The target is a bacterial DinB-like domain-containing protein, and the binder is a 63-residue minibinder. The site combines a largely hydrophobic helical face with neighbouring loops that offer exposed backbone, charged groups and aromatic rings. Every structure and every effect on binding described here is predicted by computation, not measured.

Target sequence: MNTLLKYIIEELKNIQNGKIWIGSSYTSKLNSIDNSLVFKRPIKDMHSIAEIISHLTLWRNEALLKIKTGTGSKTDDCEENWLTNSKLQDKGWDTIKTEYDNTLTELITLLKEKDDSFLKKEYYDTDFKGNYEYSFLLNGMLQHDIYHLGQLGLIIKYLKQ

Starting binder sequence: SELRDFLKKKSHDELVEMAGGFYFDIDNFDYEKHPGFYNSVYNKLSSMSKEELIELLKYRFTR

Predicted structure:
């Protein structure tokens, strides 16, 4: 039985590309702004769109690693957590966006092979330094996506001012 | 900081609206369809002082 995993997968898909109760998806928000603005911080202390998407991509790749191998490789103080806009500009927006989109595709592929008993299995979290259930990881990914979705919406608003 | 200076220029009402953006999509949430959730968030944030809202928003924008 994989009813809970199907629900989690649908929520991840809806937040990124579909319809959600609290507002518009990541794709809808990213389509609402000129791509020339994705490396701009509205204010020096805020993040750029590219910084947020790169940050999400890193932690989705870490989640994929945890699902595949049972452990992660990064902690919150790693350089990749918040790459500079200079490095992100060198990488280019099309590459950043493609890598981000690919993480969801890969995550769906990995989770579709599993049933709900997987949610009770544990992984080792290198950042939190302990064993956690995969339900904690997947719920954390939903929470992380929603947090940054709100942040992204405000960033976009202030880029247009 | 530049962010703190930006936030200090906002009115209490503007800071409440801005902080609400971390609970629902400022430009796309249907306030008329979901007035209970909107009012609950608004009442909570409106009860916070301007300084509390500034510290909350500094934290939220930098994380």

At the outset, the binder's first helix lies against the target loop from Ile43 to Met46, and its second helix meets the target helix bearing Gln151, Leu154 and Tyr158. A long binder loop follows target residues Trp21 to Ser24, while the binder's C-terminal end sits by target Tyr147 and His47. Each mutant carries one substitution in the binder and is compared with the parent, meaning the best design up to that point.

The first mutant has serine in place of Leu57, and in silico it outperforms the starting design by a wide margin. Neither side chain, in the binder's fourth helix, keeps a lasting contact with the target. Nearby, however, binder Arg60 now hydrogen-bonds to the backbone of target Tyr147 through its side chain rather than its own backbone, while binder Phe22 loses touch with target Gly150 and Gln151. The benefit is probably indirect, perhaps because a smaller residue lets the helix settle differently. This mutant becomes the parent.

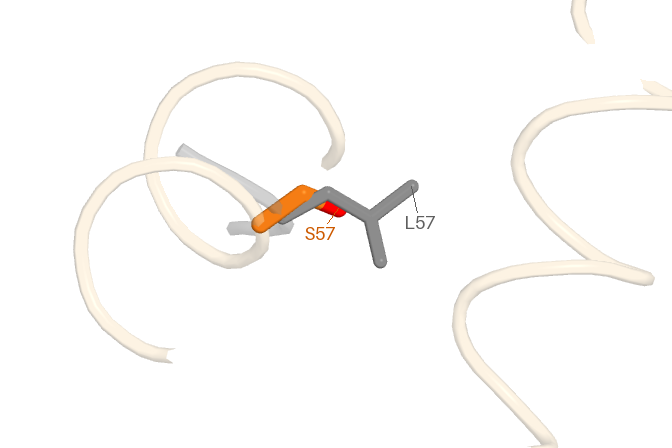
Serine in place of binder Leu57, with the old side chain gray and the new one orange; target residues, blue in these close-ups, are too distant to appear here. These views use one predicted model apiece and draw its polar contacts as dashes; only those that persist from model to model count as bonds in the text.

Histidine in place of Arg63, at the binder's C-terminus, also outperforms the parent in silico. Arginine only grazes target His47, Asp76, Trp82, Tyr147, His148 and Gln151, and histidine grazes the same group except Asp76. Binder Phe61 gains a backbone hydrogen bond to target Gln151, so the compact ring may help its neighbours seat themselves. His63 is carried forward.

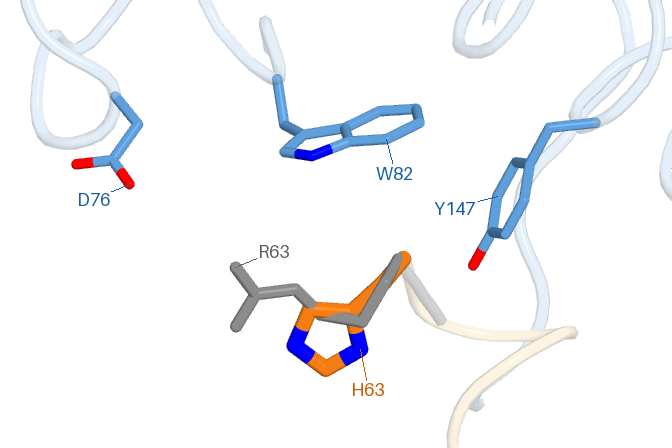
Histidine in place of binder Arg63, with target Asp76, Trp82 and Tyr147.

With leucine in place of Phe61, the mutant underperforms badly in silico. The phenylalanine, in the fourth helix, rests against target Met46, Leu154 and Ile155, and its backbone bonds to Gln151. Leucine keeps Met46 and Leu154 but loses the rest, and the bond from binder Arg60 to the target's Tyr147 backbone goes too. Despite new contacts elsewhere, this hydrophobic patch seems to need the breadth of a ring. Phe61 stays.

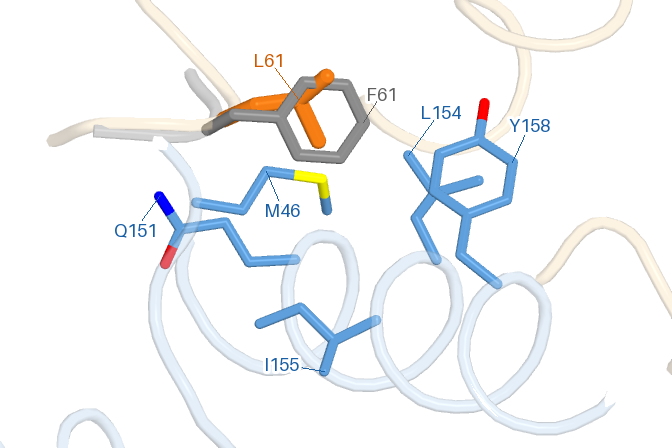
Leucine in place of binder Phe61, with target Met46, Gln151, Leu154, Ile155 and Tyr158.

Isoleucine in place of His34 underperforms the parent in silico. From the binder's long loop, histidine both leans on target Trp21 and hydrogen-bonds to it. Isoleucine keeps only the nonpolar contact, and binder Phe29 loses its own contact with Trp21. A flat, polar ring may suit this tryptophan better than a branched hydrocarbon does, and the histidine is retained.

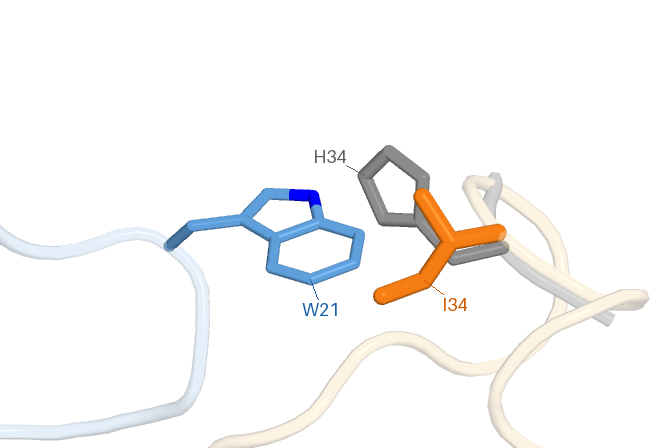
Isoleucine in place of binder His34, with target Trp21.

Next comes glutamate in place of Arg60, which underperforms severely in silico. In the parent, this fourth-helix arginine lies along target Tyr147 and hydrogen-bonds to that residue's backbone, while its own backbone bonds to target Gln151. The mutant cannot be placed reliably on the target, so its contacts are unknown. A likely difficulty is that a carboxylate cannot donate a hydrogen bond to a backbone carbonyl as arginine can. The parent is unchanged.

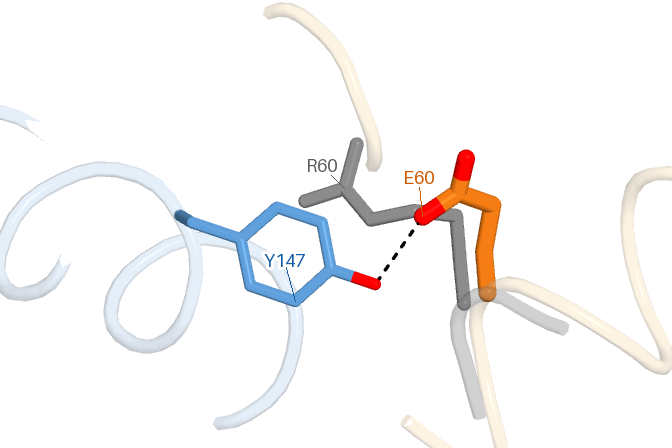
Glutamate in place of binder Arg60, with target Tyr147.

Tyrosine in place of Phe24, in the binder's long loop, yields a mutant that outperforms its parent in silico. Phenylalanine sits against target Ile22, whereas tyrosine only brushes it, and no new bond to the target appears. The contacts therefore do not explain the gain. Tyr24 joins the parent.

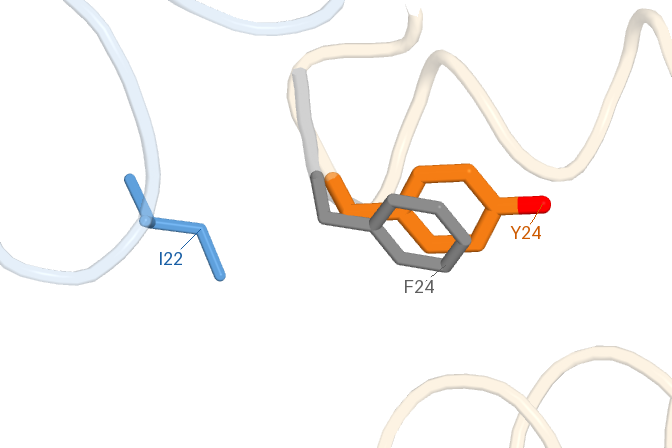
Tyrosine in place of binder Phe24, with target Ile22.

Glutamine in place of Arg60 greatly underperforms in silico. In this parent, the arginine side chain lies against target Tyr147 and hydrogen-bonds to both its backbone and its side chain. Glutamine loses all of that, leaving bonds from its own backbone to target Tyr147 and Gln151. Its amide can donate hydrogen bonds but presumably lacks the reach or the charge needed here. Arginine remains.

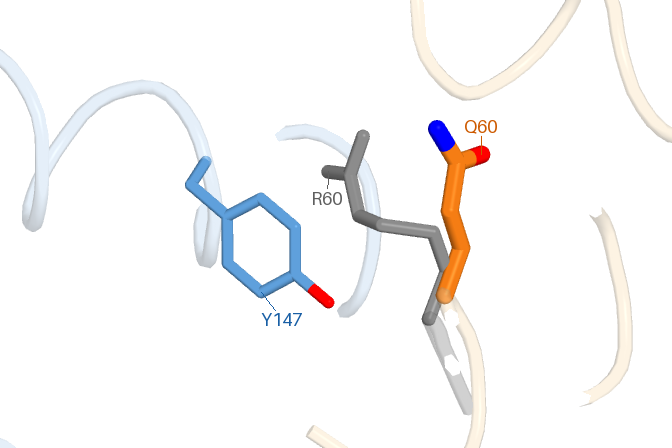
Glutamine in place of binder Arg60, with target Tyr147.

A mutant with valine in place of His34 underperforms in silico and is set aside. Like isoleucine, valine touches target Trp21 but cannot hydrogen-bond to it. Both replacements also branch close to the backbone and lack a ring, so the cost could come from shape as well as from polarity.

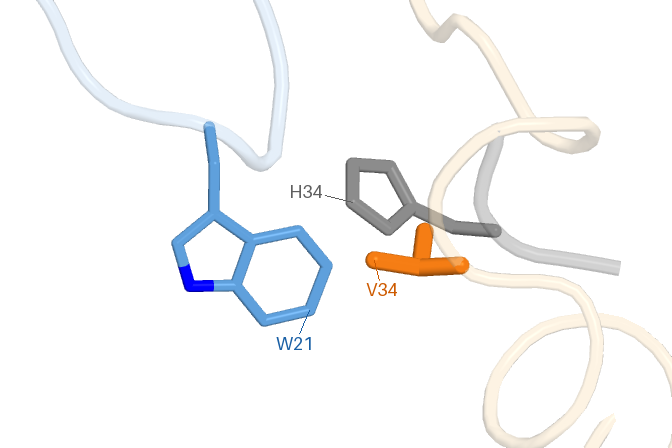
Valine in place of binder His34, with target Trp21.

Lysine in place of Asp25 underperforms by a large margin in silico. The aspartate, in the binder's long loop, pairs backbone to backbone with target Ile22, lies against Gly23, hydrogen-bonds to the backbone and side chain of Ser24, and forms a salt bridge with Lys29. With lysine, the prediction offers no trustworthy arrangement of the complex. Bringing a positive charge up to target Lys29 plausibly turns attraction into repulsion. Asp25 is kept.

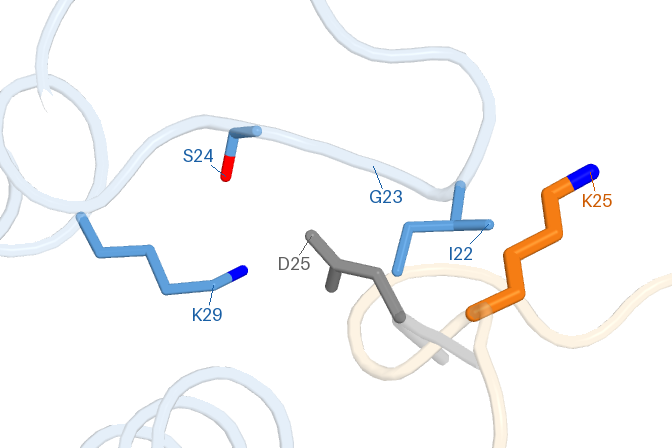
Lysine in place of binder Asp25, with target Ile22, Gly23, Ser24 and Lys29.

Methionine in place of Leu3 performs about on a par with the parent in silico. Both residues, in the first helix, contact target Asp45 and Met46 and make a backbone hydrogen bond to Asp45. Methionine also reaches target Ile43, but binder Ser1 loses its bond to target Asp45, and binder Phe61 its bond to target Gln151. Gains and losses may simply cancel, and leucine stays.

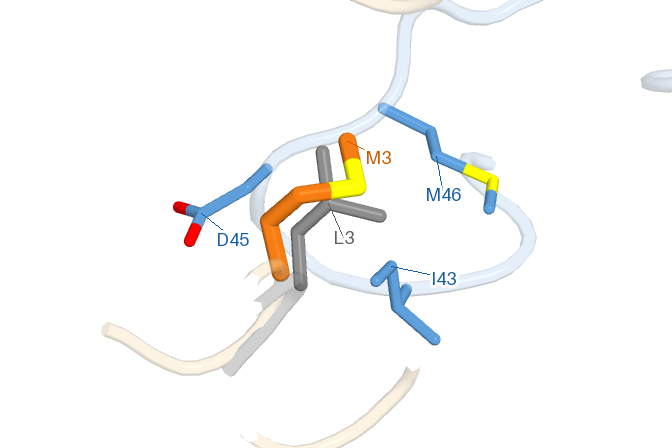
Methionine in place of binder Leu3, with target Ile43, Asp45 and Met46.

With valine in place of Tyr24, the design heavily underperforms in silico. The tyrosine's light touch on target Ile22 disappears, and the neighbouring binder Asp25 loses its backbone pairing with target Ile22 and its bond to the side chain of target Ser24. An aromatic residue at binder position 24 may thus serve mainly to hold the loop in shape. The parent keeps its tyrosine.

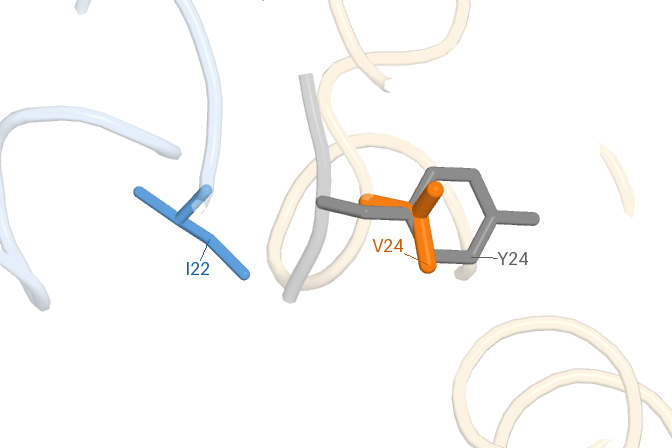
Valine in place of binder Tyr24, with target Ile22.

Leucine in place of Ile26 outperforms the parent in silico. Isoleucine, in the long loop, only skims target Leu154 and Lys157, whereas leucine settles against Lys157. Branching farther from the backbone may give it a better fit to the lysine's hydrocarbon stem. The gain comes even though binder His34 loses its hydrogen bond to target Trp21, which suggests that this bond is not essential. Leu26 passes into the parent.

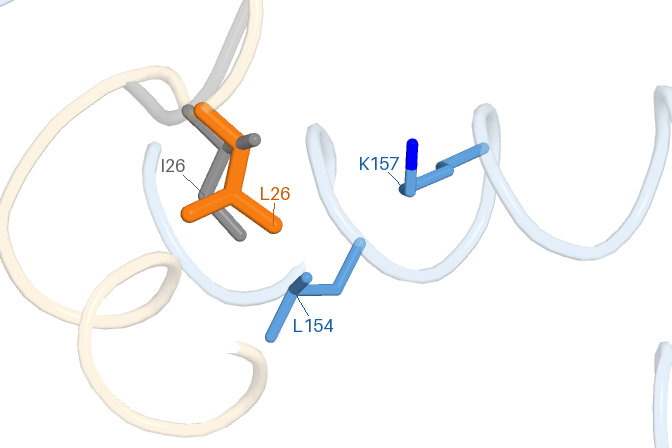
Leucine in place of binder Ile26, with target Leu154 and Lys157.

Alanine in place of Asp25 sharply underperforms in silico. It touches target Ile22 and Leu149, and its backbone bonds to target Lys29, but the aspartate's hydrogen bonds and salt bridge are gone. Binder Asp27 gives up its salt bridge with target Lys157 and engages target Ser24 and Lys29 instead. That rearrangement apparently cannot replace a carboxylate at position 25, and the mutant is dropped.

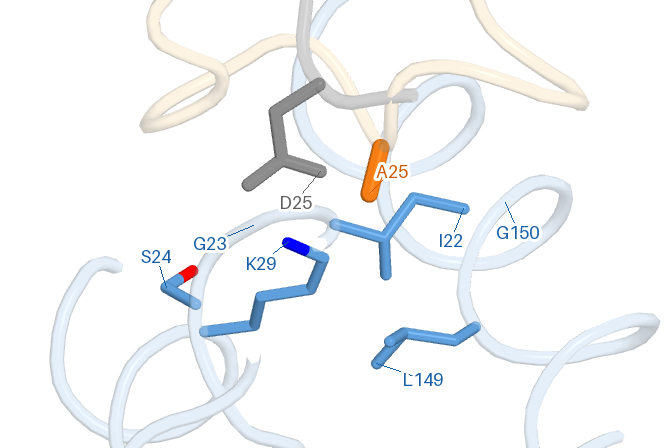
Alanine in place of binder Asp25, with target Ile22, Gly23, Ser24, Lys29, Leu149 and Gly150.

The mutant with tyrosine in place of Phe37 outperforms in silico and becomes the parent. Either ring, projecting from the binder's third helix, lies against target Trp21. The added hydroxyl finds no hydrogen-bond partner on the target, so the contacts leave the improvement unexplained.

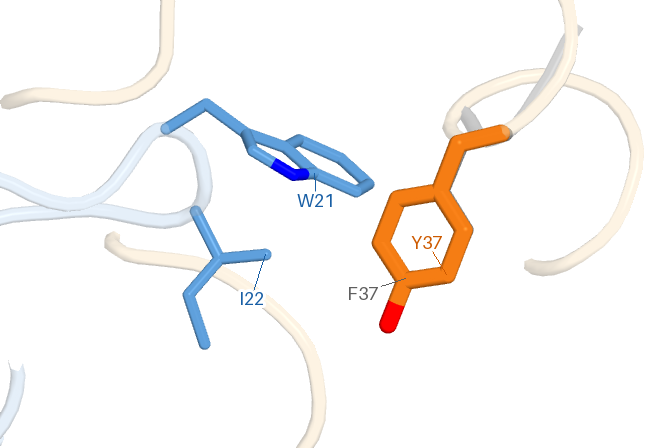
Tyrosine in place of binder Phe37, with target Trp21 and Ile22.

Asparagine in place of Asp25 underperforms the parent dramatically in silico. Nearly the same shape as aspartate, it hydrogen-bonds to the backbone of target Ile22 and Ser24 and to Lys29, but it cannot form a salt bridge. Binder Asp27 again turns to target Ser24 and Lys29, and binder Leu26 leaves target Lys157. Together with the lysine and alanine results, this points to the negative charge as the important feature. Aspartate stays.

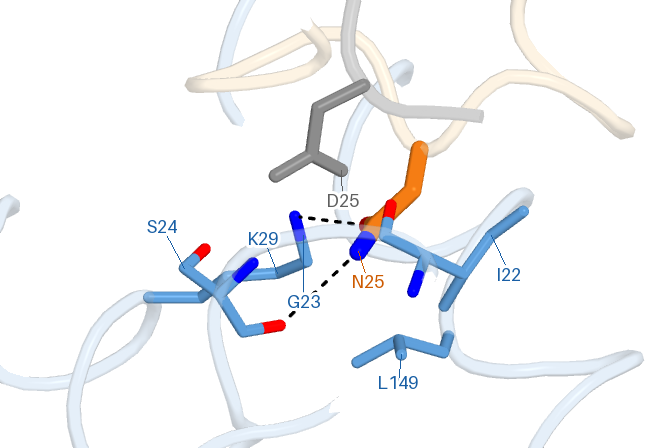
Asparagine in place of binder Asp25, with target Ile22, Gly23, Ser24, Lys29 and Leu149.

For phenylalanine in place of Tyr23, performance in silico is essentially unchanged. Both rings, in the second helix, have only glancing contact with target Ile22, so the hydroxyl appears to contribute little at the interface. The parent retains Tyr23.

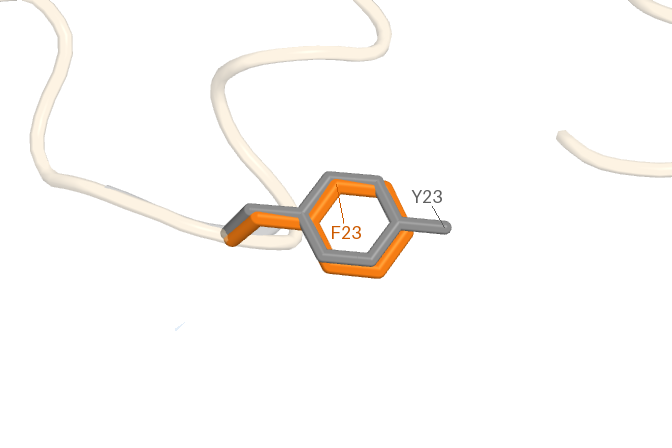
Phenylalanine in place of binder Tyr23, with no target residue near enough to be drawn.

Arginine in place of Phe22 drastically underperforms in silico. The phenylalanine extends from the second helix onto target Leu154, while the mutant has no dependable modelled position on the target. Burying a charge against this hydrophobic surface would probably be costly. Phe22 remains.

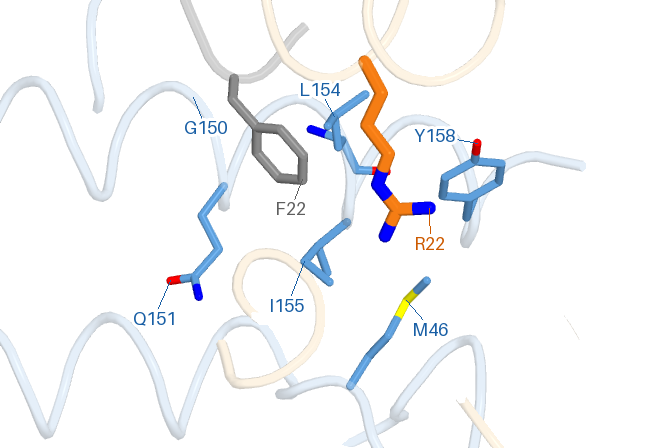
Arginine in place of binder Phe22, laid onto the parent's pose, with target Met46, Gly150, Gln151, Leu154, Ile155 and Tyr158.

Leucine in place of Arg60 strongly underperforms in silico and is not adopted. It preserves the nonpolar contact with target Tyr147, and its backbone bonds to target Tyr147 and Gln151. What it cannot supply is a side-chain hydrogen bond to the Tyr147 backbone. Considered alongside glutamate and glutamine, this suggests that the position needs arginine's combination of length, positive charge and hydrogen-bond donors.

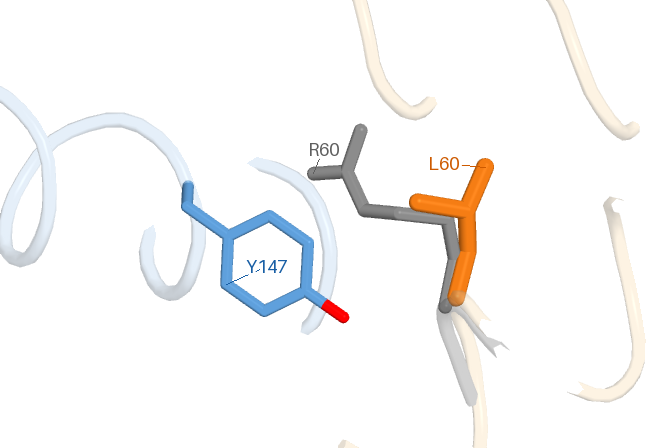
Leucine in place of binder Arg60, with target Tyr147.

The best design overall carries Tyr24, Leu26, Tyr37, Ser57 and His63. It far outperforms the starting design in silico, and its interface is predicted with confidence.

Final binder sequence: SELRDFLKKKSHDELVEMAGGFYYDLDNFDYEKHPGYYNSVYNKLSSMSKEELIELSKYRFTH

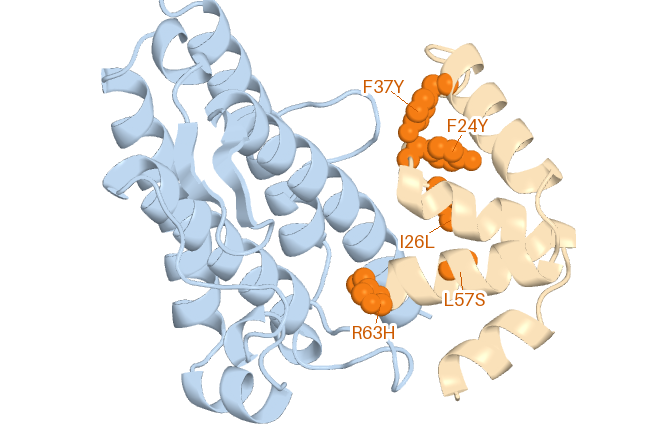
The whole final complex, with the target pale blue, the binder pale orange and the side chains that differ from the start as orange spheres.

The predictions favor a binder with polar anchors on either side of a hydrophobic centre. Binder Asp25 offers a negative charge to target Lys29 and hydrogen bonds to target Ser24, while binder Arg60 reaches the backbone of target Tyr147. Between them, phenylalanines at binder positions 22 and 61 cover the surface around target Leu154. Around the edges, the models favor histidine at 34 and tyrosine at 37 beside target Trp21, leucine at 26 against target Lys157, and tyrosine at 24. Serine at 57 and histidine at 63 appear to help indirectly, while position 3 accepts leucine or methionine and position 23 either aromatic residue tested. The changes to avoid, on these predictions, are removing or reversing the charge at 25 or 60, putting a positive charge at 22, and trading the rings at 24, 34 or 61 for branched aliphatic side chains.